Engineer: The target is the bacterial RNA-binding protein KhpA: MKEFILFIVKHLVDNPDAVVVNEVDGERTVVYELRVGQGDMGKVIGKRGQTAKSIRTLLAAASAKTGKRAVLEILE

The starting nanobody, numbered sequentially, is: EVQLLESGGGEVQPGGSLRLSCAASGFTVSTSVMSWYRQAPGKQREWVSTIYSDGSTDYAESVKGRFTISRDNAKNTLYLQMSSLRAEDTAVYYCAKLRGIIITADGVIPIDVYWGQGTLVTVKP

Here is the predicted structure of the unmutated complex.
Amino acid sequence: MKEFILFIVKHLVDNPDAVVVNEVDGERTVVYELRVGQGDMGKVIGKRGQTAKSIRTLLAAASAKTGKRAVLEILE
Amino acid sequence: EVQLLESGGGEVQPGGSLRLSCAASGFTVSTSVMSWYRQAPGKQREWVSTIYSDGSTDYAESVKGRFTISRDNAKNTLYLQMSSLRAEDTAVYYCAKLRGIIITADGVIPIDVYWGQGTLVTVKP
């Protein structure tokens, strides 16, 4: 999942080399900590948040597979 | 360093109009997700409107048709044009730049926002 998130976000943003992702794998929750370059948050969110909603659907699928709550934190 | 400086607040009669401005520095408004929020005395801060980096806009139901968010890229400035003002619009209005979000199965939540100092809008009863 971590590598999949990284792949998608790198294809959304204007500065893919600034994208980093870190995984914090807890007992009941997995947190993906994502950093994007300045000015790229809007690309990840998309028009009226449509891209962010699609990413939410992917996280829901990951939660069903692992049985853990998936959380994606994105910071510029 | 990111700075947001609101202006244009004041007293107005019901049905009146005001334009709020938010001068930004330390980042580019046109590539950012920018919002207006407001906080009435004794209430929680509430979302008013957002302009996305592609120029698309969203509004809280309570302000649709009365408020227009816009920006001037040459001046790096965000605007809120308010018309048909009502007593319930009385609040401190804040300019905000989105910096971070959390996405869960339950939704997408802003978690980190740069705030301005606020500008007071008073609609007389």

Analyst: Every structure and every gain, loss or tie here is computed, not measured.

Engineer: Is a nanobody with tryptophan in place of both Asp58 and Ala105, and leucine in place of Ile111, a stronger or weaker binder?

Analyst: Far weaker, by prediction. The changes remove Asp58's salt bridge to target Arg48 and add two bulky rings, but no reliable structure emerges to show which matters.

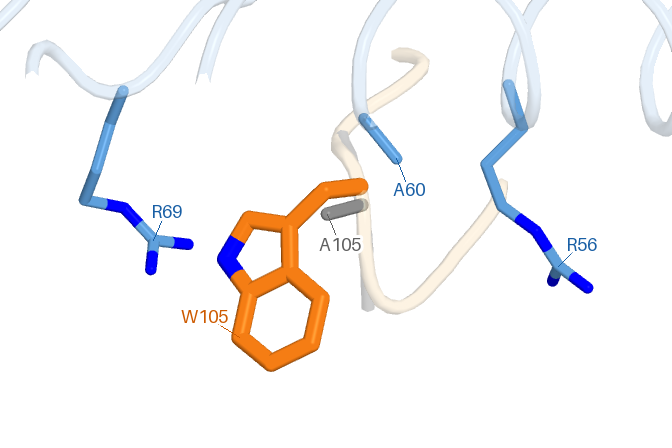
Tryptophan (orange) in place of Ala105 (gray), with target Arg56, Ala60 and Arg69 (blue). These views use one predicted model apiece and draw its polar contacts as dashes; the text follows the consensus of the predictions, so the two can differ.

Engineer: Would glycine in place of Arg99, in CDR3, disrupt binding?

Analyst: No, predicted binding improves, making this the running best. The backbone hydrogen bond to target Glu76 survives, while binder Thr31, Val33 and Ser53 gain contacts with target Gly39, Ile45 and Gly42, respectively. A more flexible loop may let the nanobody settle closer.

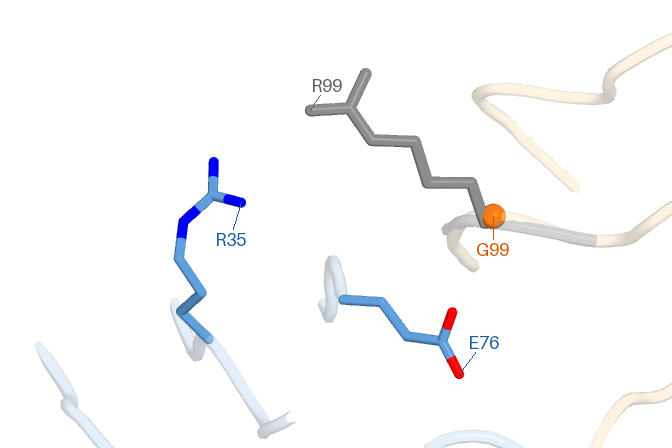
Glycine in place of Arg99, with target Arg35 and Glu76.

Engineer: Is phenylalanine in place of Gly100 a neutral change?

Analyst: No, it is predicted to be very detrimental. The ring rests against target Leu75, which glycine only grazes, but binder Val33 and Tyr52 lose target Ile45, and Tyr52 also leaves target Arg48.

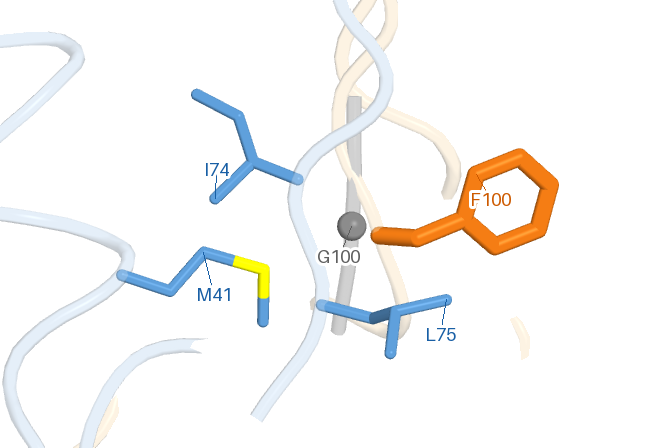
Phenylalanine in place of Gly100, with target Met41, Ile74 and Leu75.

Engineer: Claim: methionine in place of Ile101 makes a better binder. Agree or disagree?

Analyst: Disagree; modelled binding is worse. Both side chains meet target Met41, Ile45 and Ile74, though binder Ile103 loses target Ala52. Stiffer, branched isoleucine may fit this hydrophobic patch better.

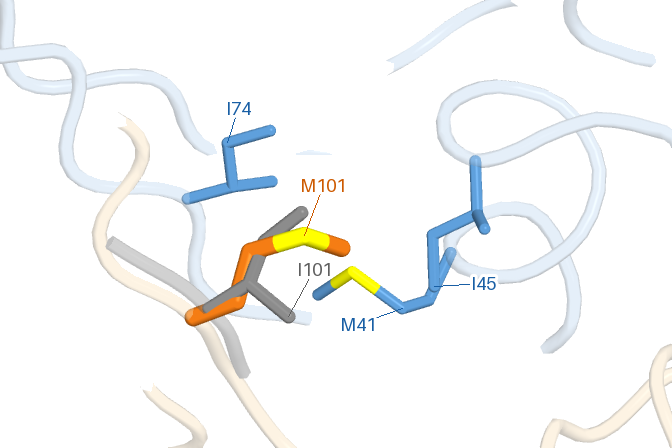
Methionine in place of Ile101, with target Met41, Ile45 and Ile74.

Engineer: Does arginine in place of Gly100 bind more strongly or more weakly than the running best?

Analyst: Far more weakly, as modelled. It gains a salt bridge to target Glu73, but binder Gly99 loses its backbone bond to target Glu76, and Asp58 its bridge to target Arg48. A large side chain here seems to displace the loop.

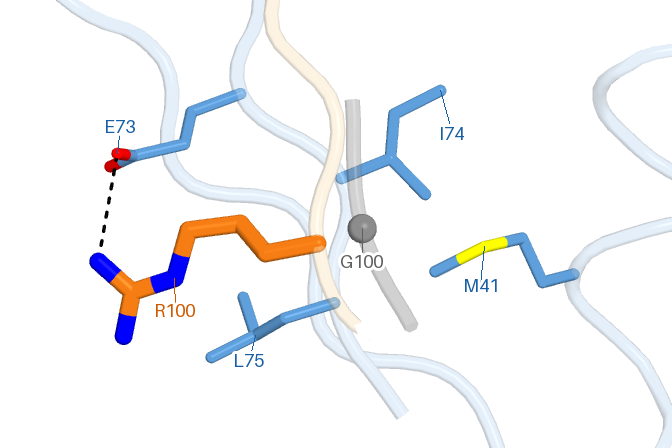
Arginine in place of Gly100, with target Met41, Glu73, Ile74 and Leu75.

Engineer: Would tyrosine in place of Asp54, in CDR2, disrupt binding?

Analyst: Yes, severely, in the prediction. Tyrosine keeps target Lys47 and adds Lys43 and Gly46, but binder Val33 and Tyr52 lose their target contacts, suggesting that the ring shifts this side of the nanobody.

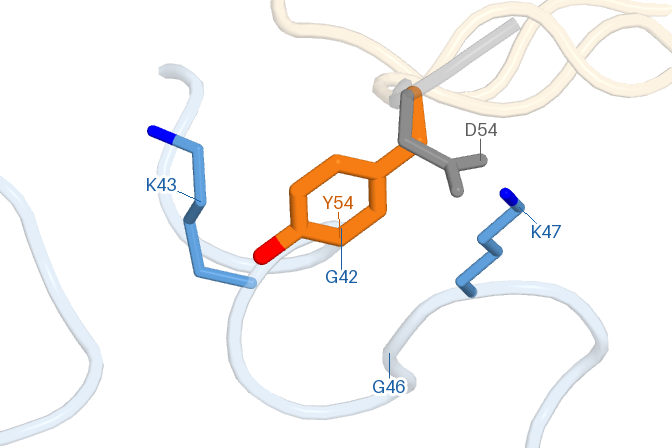
Tyrosine in place of Asp54, with target Gly42, Lys43, Gly46 and Lys47.

Engineer: Is it neutral to put arginine in place of both Gly99 and Ile102, and serine in place of Ile111?

Analyst: No, it is predicted to be beneficial, and all three changes enter the running best. Where the isoleucines simply lie against target Glu73, Arg102 makes a salt bridge and Ser111 a hydrogen bond. These polar partners plausibly suit the carboxylate, outweighing the restored Arg99's closeness to the target's positive Arg35.

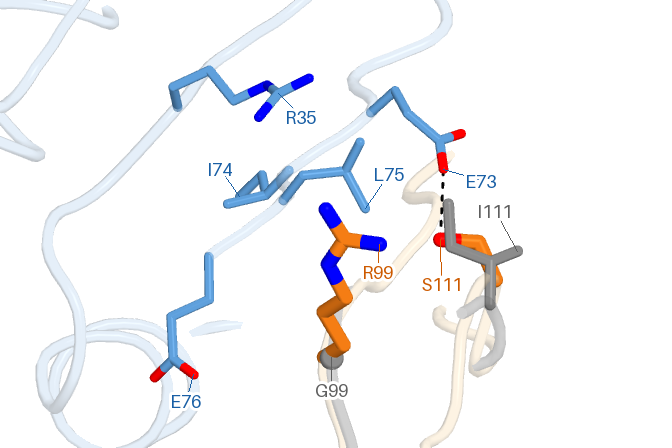
Arginine in place of Gly99 and serine in place of Ile111, with target Arg35 and Glu73 through Glu76.

Engineer: Claim: binding improves with tryptophan in place of Tyr52, glycine in place of Asp54 and threonine in place of Ile101. Agree?

Analyst: Disagree; computed binding is far worse. Position 52 loses target Arg48, position 54 loses target Lys47, and Thr101 keeps its backbone bond to target Ile74 but not the packing. Any of these could contribute.

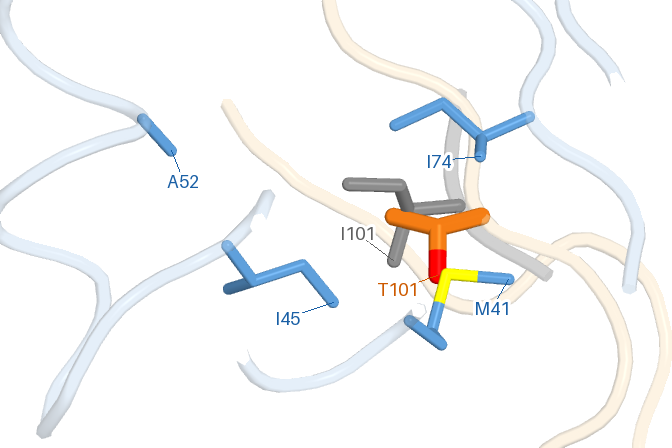
Threonine in place of Ile101, with target Met41, Ile45, Ala52 and Ile74.

Engineer: Is the variant with leucine in place of Asp58 stronger or weaker?

Analyst: Weaker, by prediction. Leucine still touches target Arg48 but cannot pair with its charge, so the salt bridge appears useful.

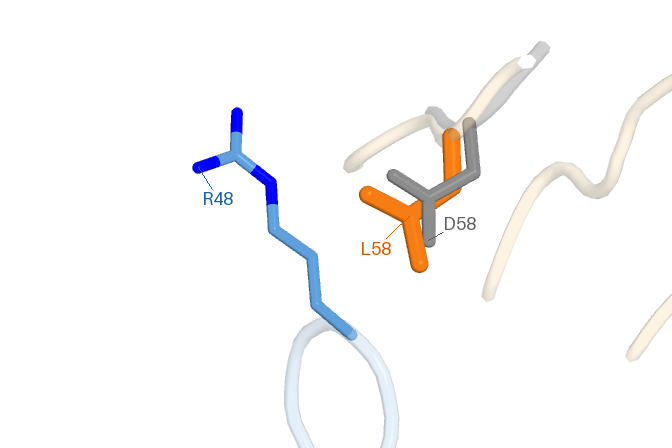
Leucine in place of Asp58, with target Arg48.

Engineer: Would tryptophan in place of Ser56 disrupt binding?

Analyst: Yes, modelled binding suffers. The ring contacts target Arg48, but serine's hydrogen bond to that residue's backbone disappears, as does binder Asp58's salt bridge. This spot probably suits something small and polar.

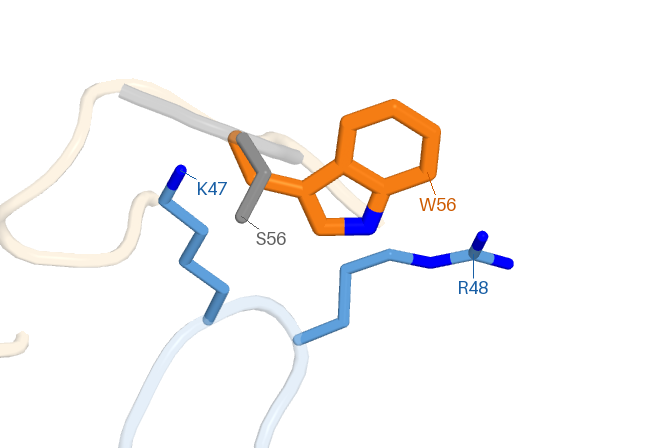
Tryptophan in place of Ser56, with target Lys47 and Arg48.

Engineer: Are tyrosine in place of Phe27, histidine in place of Gly107 and leucine in place of Asp112 neutral together?

Analyst: No, they are predicted to be detrimental. Leu112 settles against target Leu75, but Tyr27 and His107 offer little contact. Binder Gly26 and Ala105 lose backbone hydrogen bonds to target Gln38 and Arg56, with no single change clearly responsible.

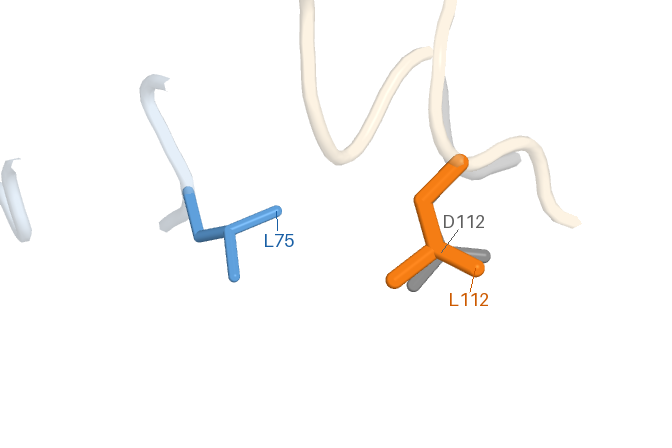
Leucine in place of Asp112, with target Leu75.

Engineer: Claim: glutamate in place of Asp112 binds better. Agree or disagree?

Analyst: Disagree; the prediction is about equal, so aspartate stays. The longer side chain reaches target Leu75 without evident benefit, and binder Gly26 loses its bond to target Gln38.

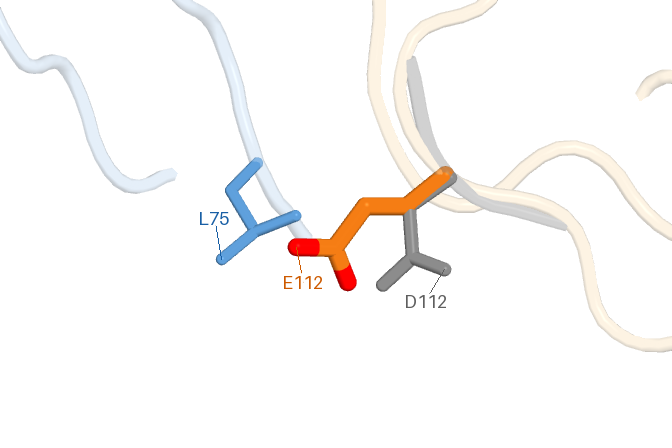
Glutamate in place of Asp112, with target Leu75.

Engineer: Is binding stronger or weaker with arginine in place of Lys97, in CDR3?

Analyst: Neither; it is modelled about on par, and lysine stays. Either positive side chain forms the salt bridge to target Glu76.

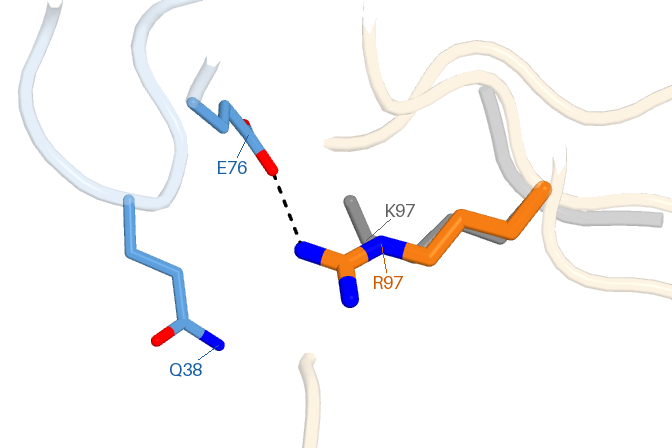
Arginine in place of Lys97, with target Gln38 and Glu76.

Engineer: Would phenylalanine in place of Ile103 disrupt binding?

Analyst: Yes, predicted binding drops. The ring trades packing against target Ile55 and Leu72 for Ile45, Ala52, Lys53 and Ile74, while binder Val33 and Leu98 lose target Ile45. It may be too large for isoleucine's niche.

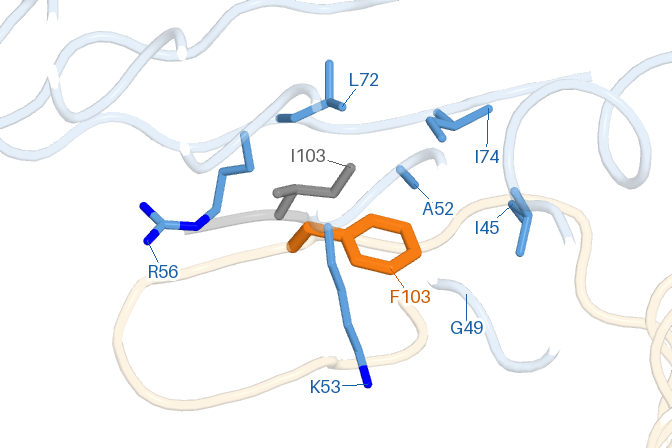
Phenylalanine in place of Ile103, with target Ile45, Ala52, Lys53, Arg56, Leu72 and Ile74.

Engineer: Is it neutral to combine threonine in place of Gly26, tyrosine in place of Ser56 and methionine in place of Ile101?

Analyst: No, it is computed to be highly detrimental. Met101 keeps isoleucine's contacts, but positions 26 and 56 lose hydrogen bonds to target Gln38 and Arg48. Binder Tyr52 and Asp58 also release that arginine. The changes' separate shares are unclear.

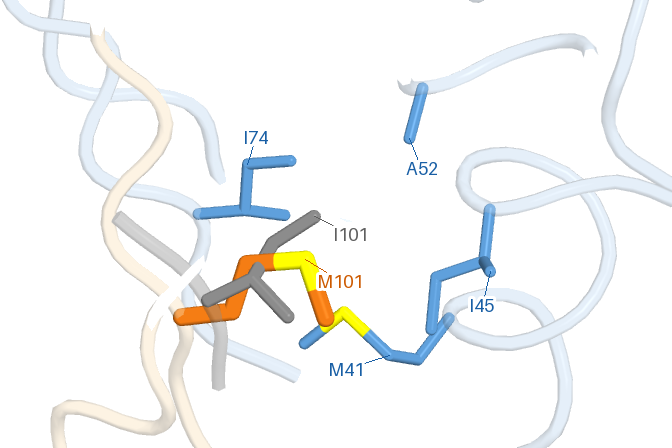
Methionine in place of Ile101, with target Met41, Ile45, Ala52 and Ile74.

Engineer: Claim: arginine in place of Phe27, glutamine in place of Arg102 and leucine in place of Ile103 beat the running best. Agree?

Analyst: Disagree; expected binding is worse. Arg27 finds no lasting partner, Leu103 keeps isoleucine's contacts, and Gln102 reduces the salt bridge with target Glu73 to a hydrogen bond. That lost charge is a plausible but unproven cause.

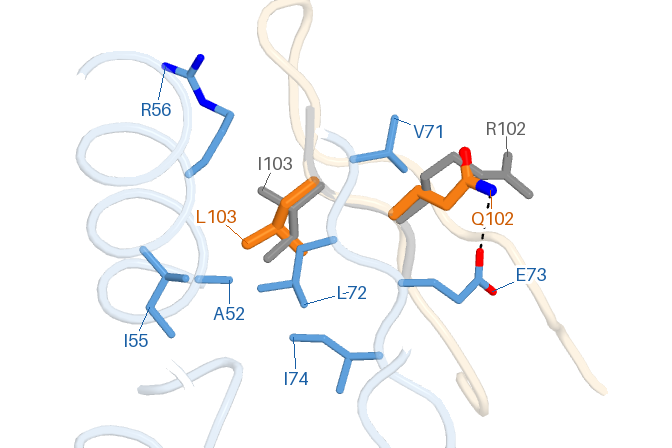
Leucine in place of Ile103 and glutamine in place of Arg102, with target Ile55, Arg56 and Val71 through Ile74.

Engineer: Is the variant with tryptophan in place of Ile101 stronger or weaker?

Analyst: Far weaker, by prediction, with no dependable bound structure. The space among target Met41, Ile45 and Ile74, which isoleucine occupies, is probably too tight for the double ring.

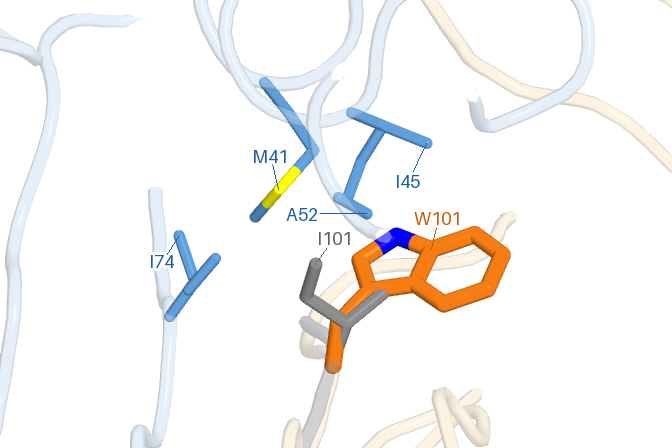
Tryptophan in place of Ile101, with target Met41, Ile45, Ala52 and Ile74.

Engineer: Would phenylalanine in place of Tyr52, aspartate in place of Ser56 and glycine in place of Pro110 disrupt binding?

Analyst: Yes, modelled binding falls sharply. In the running best, Tyr52 and Ser56 hold target Arg48, while Pro110 may stiffen CDR3. The variant's placement is too uncertain for contacts to explain the loss.

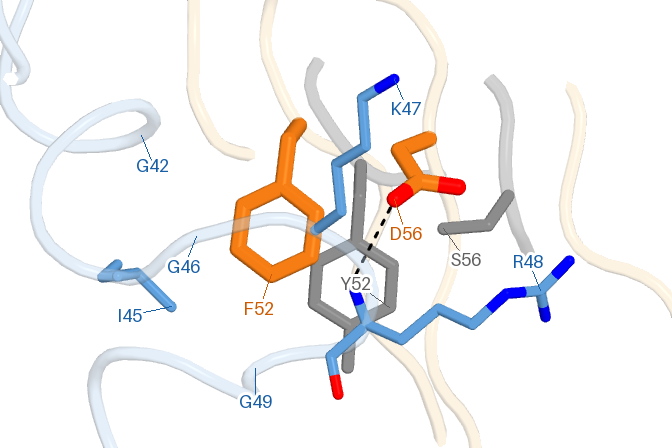
Phenylalanine in place of Tyr52 and aspartate in place of Ser56, with target Ile45, Lys47 and Arg48.

Engineer: Is tyrosine in place of Gly100 neutral?

Analyst: No, it is predicted to be very harmful, and no trustworthy complex results. As with phenylalanine and arginine, the loop seems unable to accommodate bulk beside target Leu75.

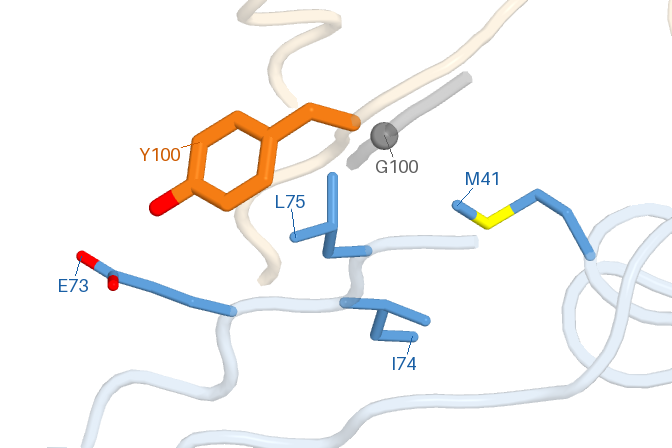
Tyrosine in place of Gly100, with target Met41, Glu73, Ile74 and Leu75.

Engineer: Which design is best overall?

Analyst: The one with arginine in place of Ile102 and serine in place of Ile111, position 99 having returned to arginine. It is predicted to bind far better than the start, with a confidently modelled interface: EVQLLESGGGEVQPGGSLRLSCAASGFTVSTSVMSWYRQAPGKQREWVSTIYSDGSTDYAESVKGRFTISRDNAKNTLYLQMSSLRAEDTAVYYCAKLRGIRITADGVIPSDVYWGQGTLVTVKP

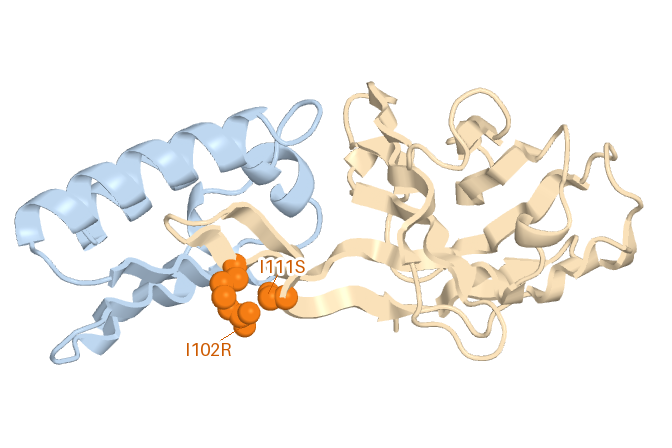
The whole complex, with the target pale blue, the binder pale orange and the side chains that differ from the start as orange spheres.

Engineer: What does this target want from a binder?

Analyst: The predictions favor a CDR3 running along the target's strand, with backbone hydrogen bonds from binder positions 99, 101 and 103 to target Glu76, Ile74 and Leu72. Isoleucines at 101 and 103 suit the hydrophobic surface between that strand and the helices. Around them, they favor polar partners for the target's charges: Arg102 and Ser111 together for Glu73, lysine or arginine at 97 for Glu76, and Tyr52, Ser56 and Asp58 for Arg48.

They disfavor bulk at binder positions 54, 56 and 100, aromatic rings at 101 or 103, and removing Asp58's charge. New contacts tend not to pay when they cost the existing hold on target Ile45 and Arg48.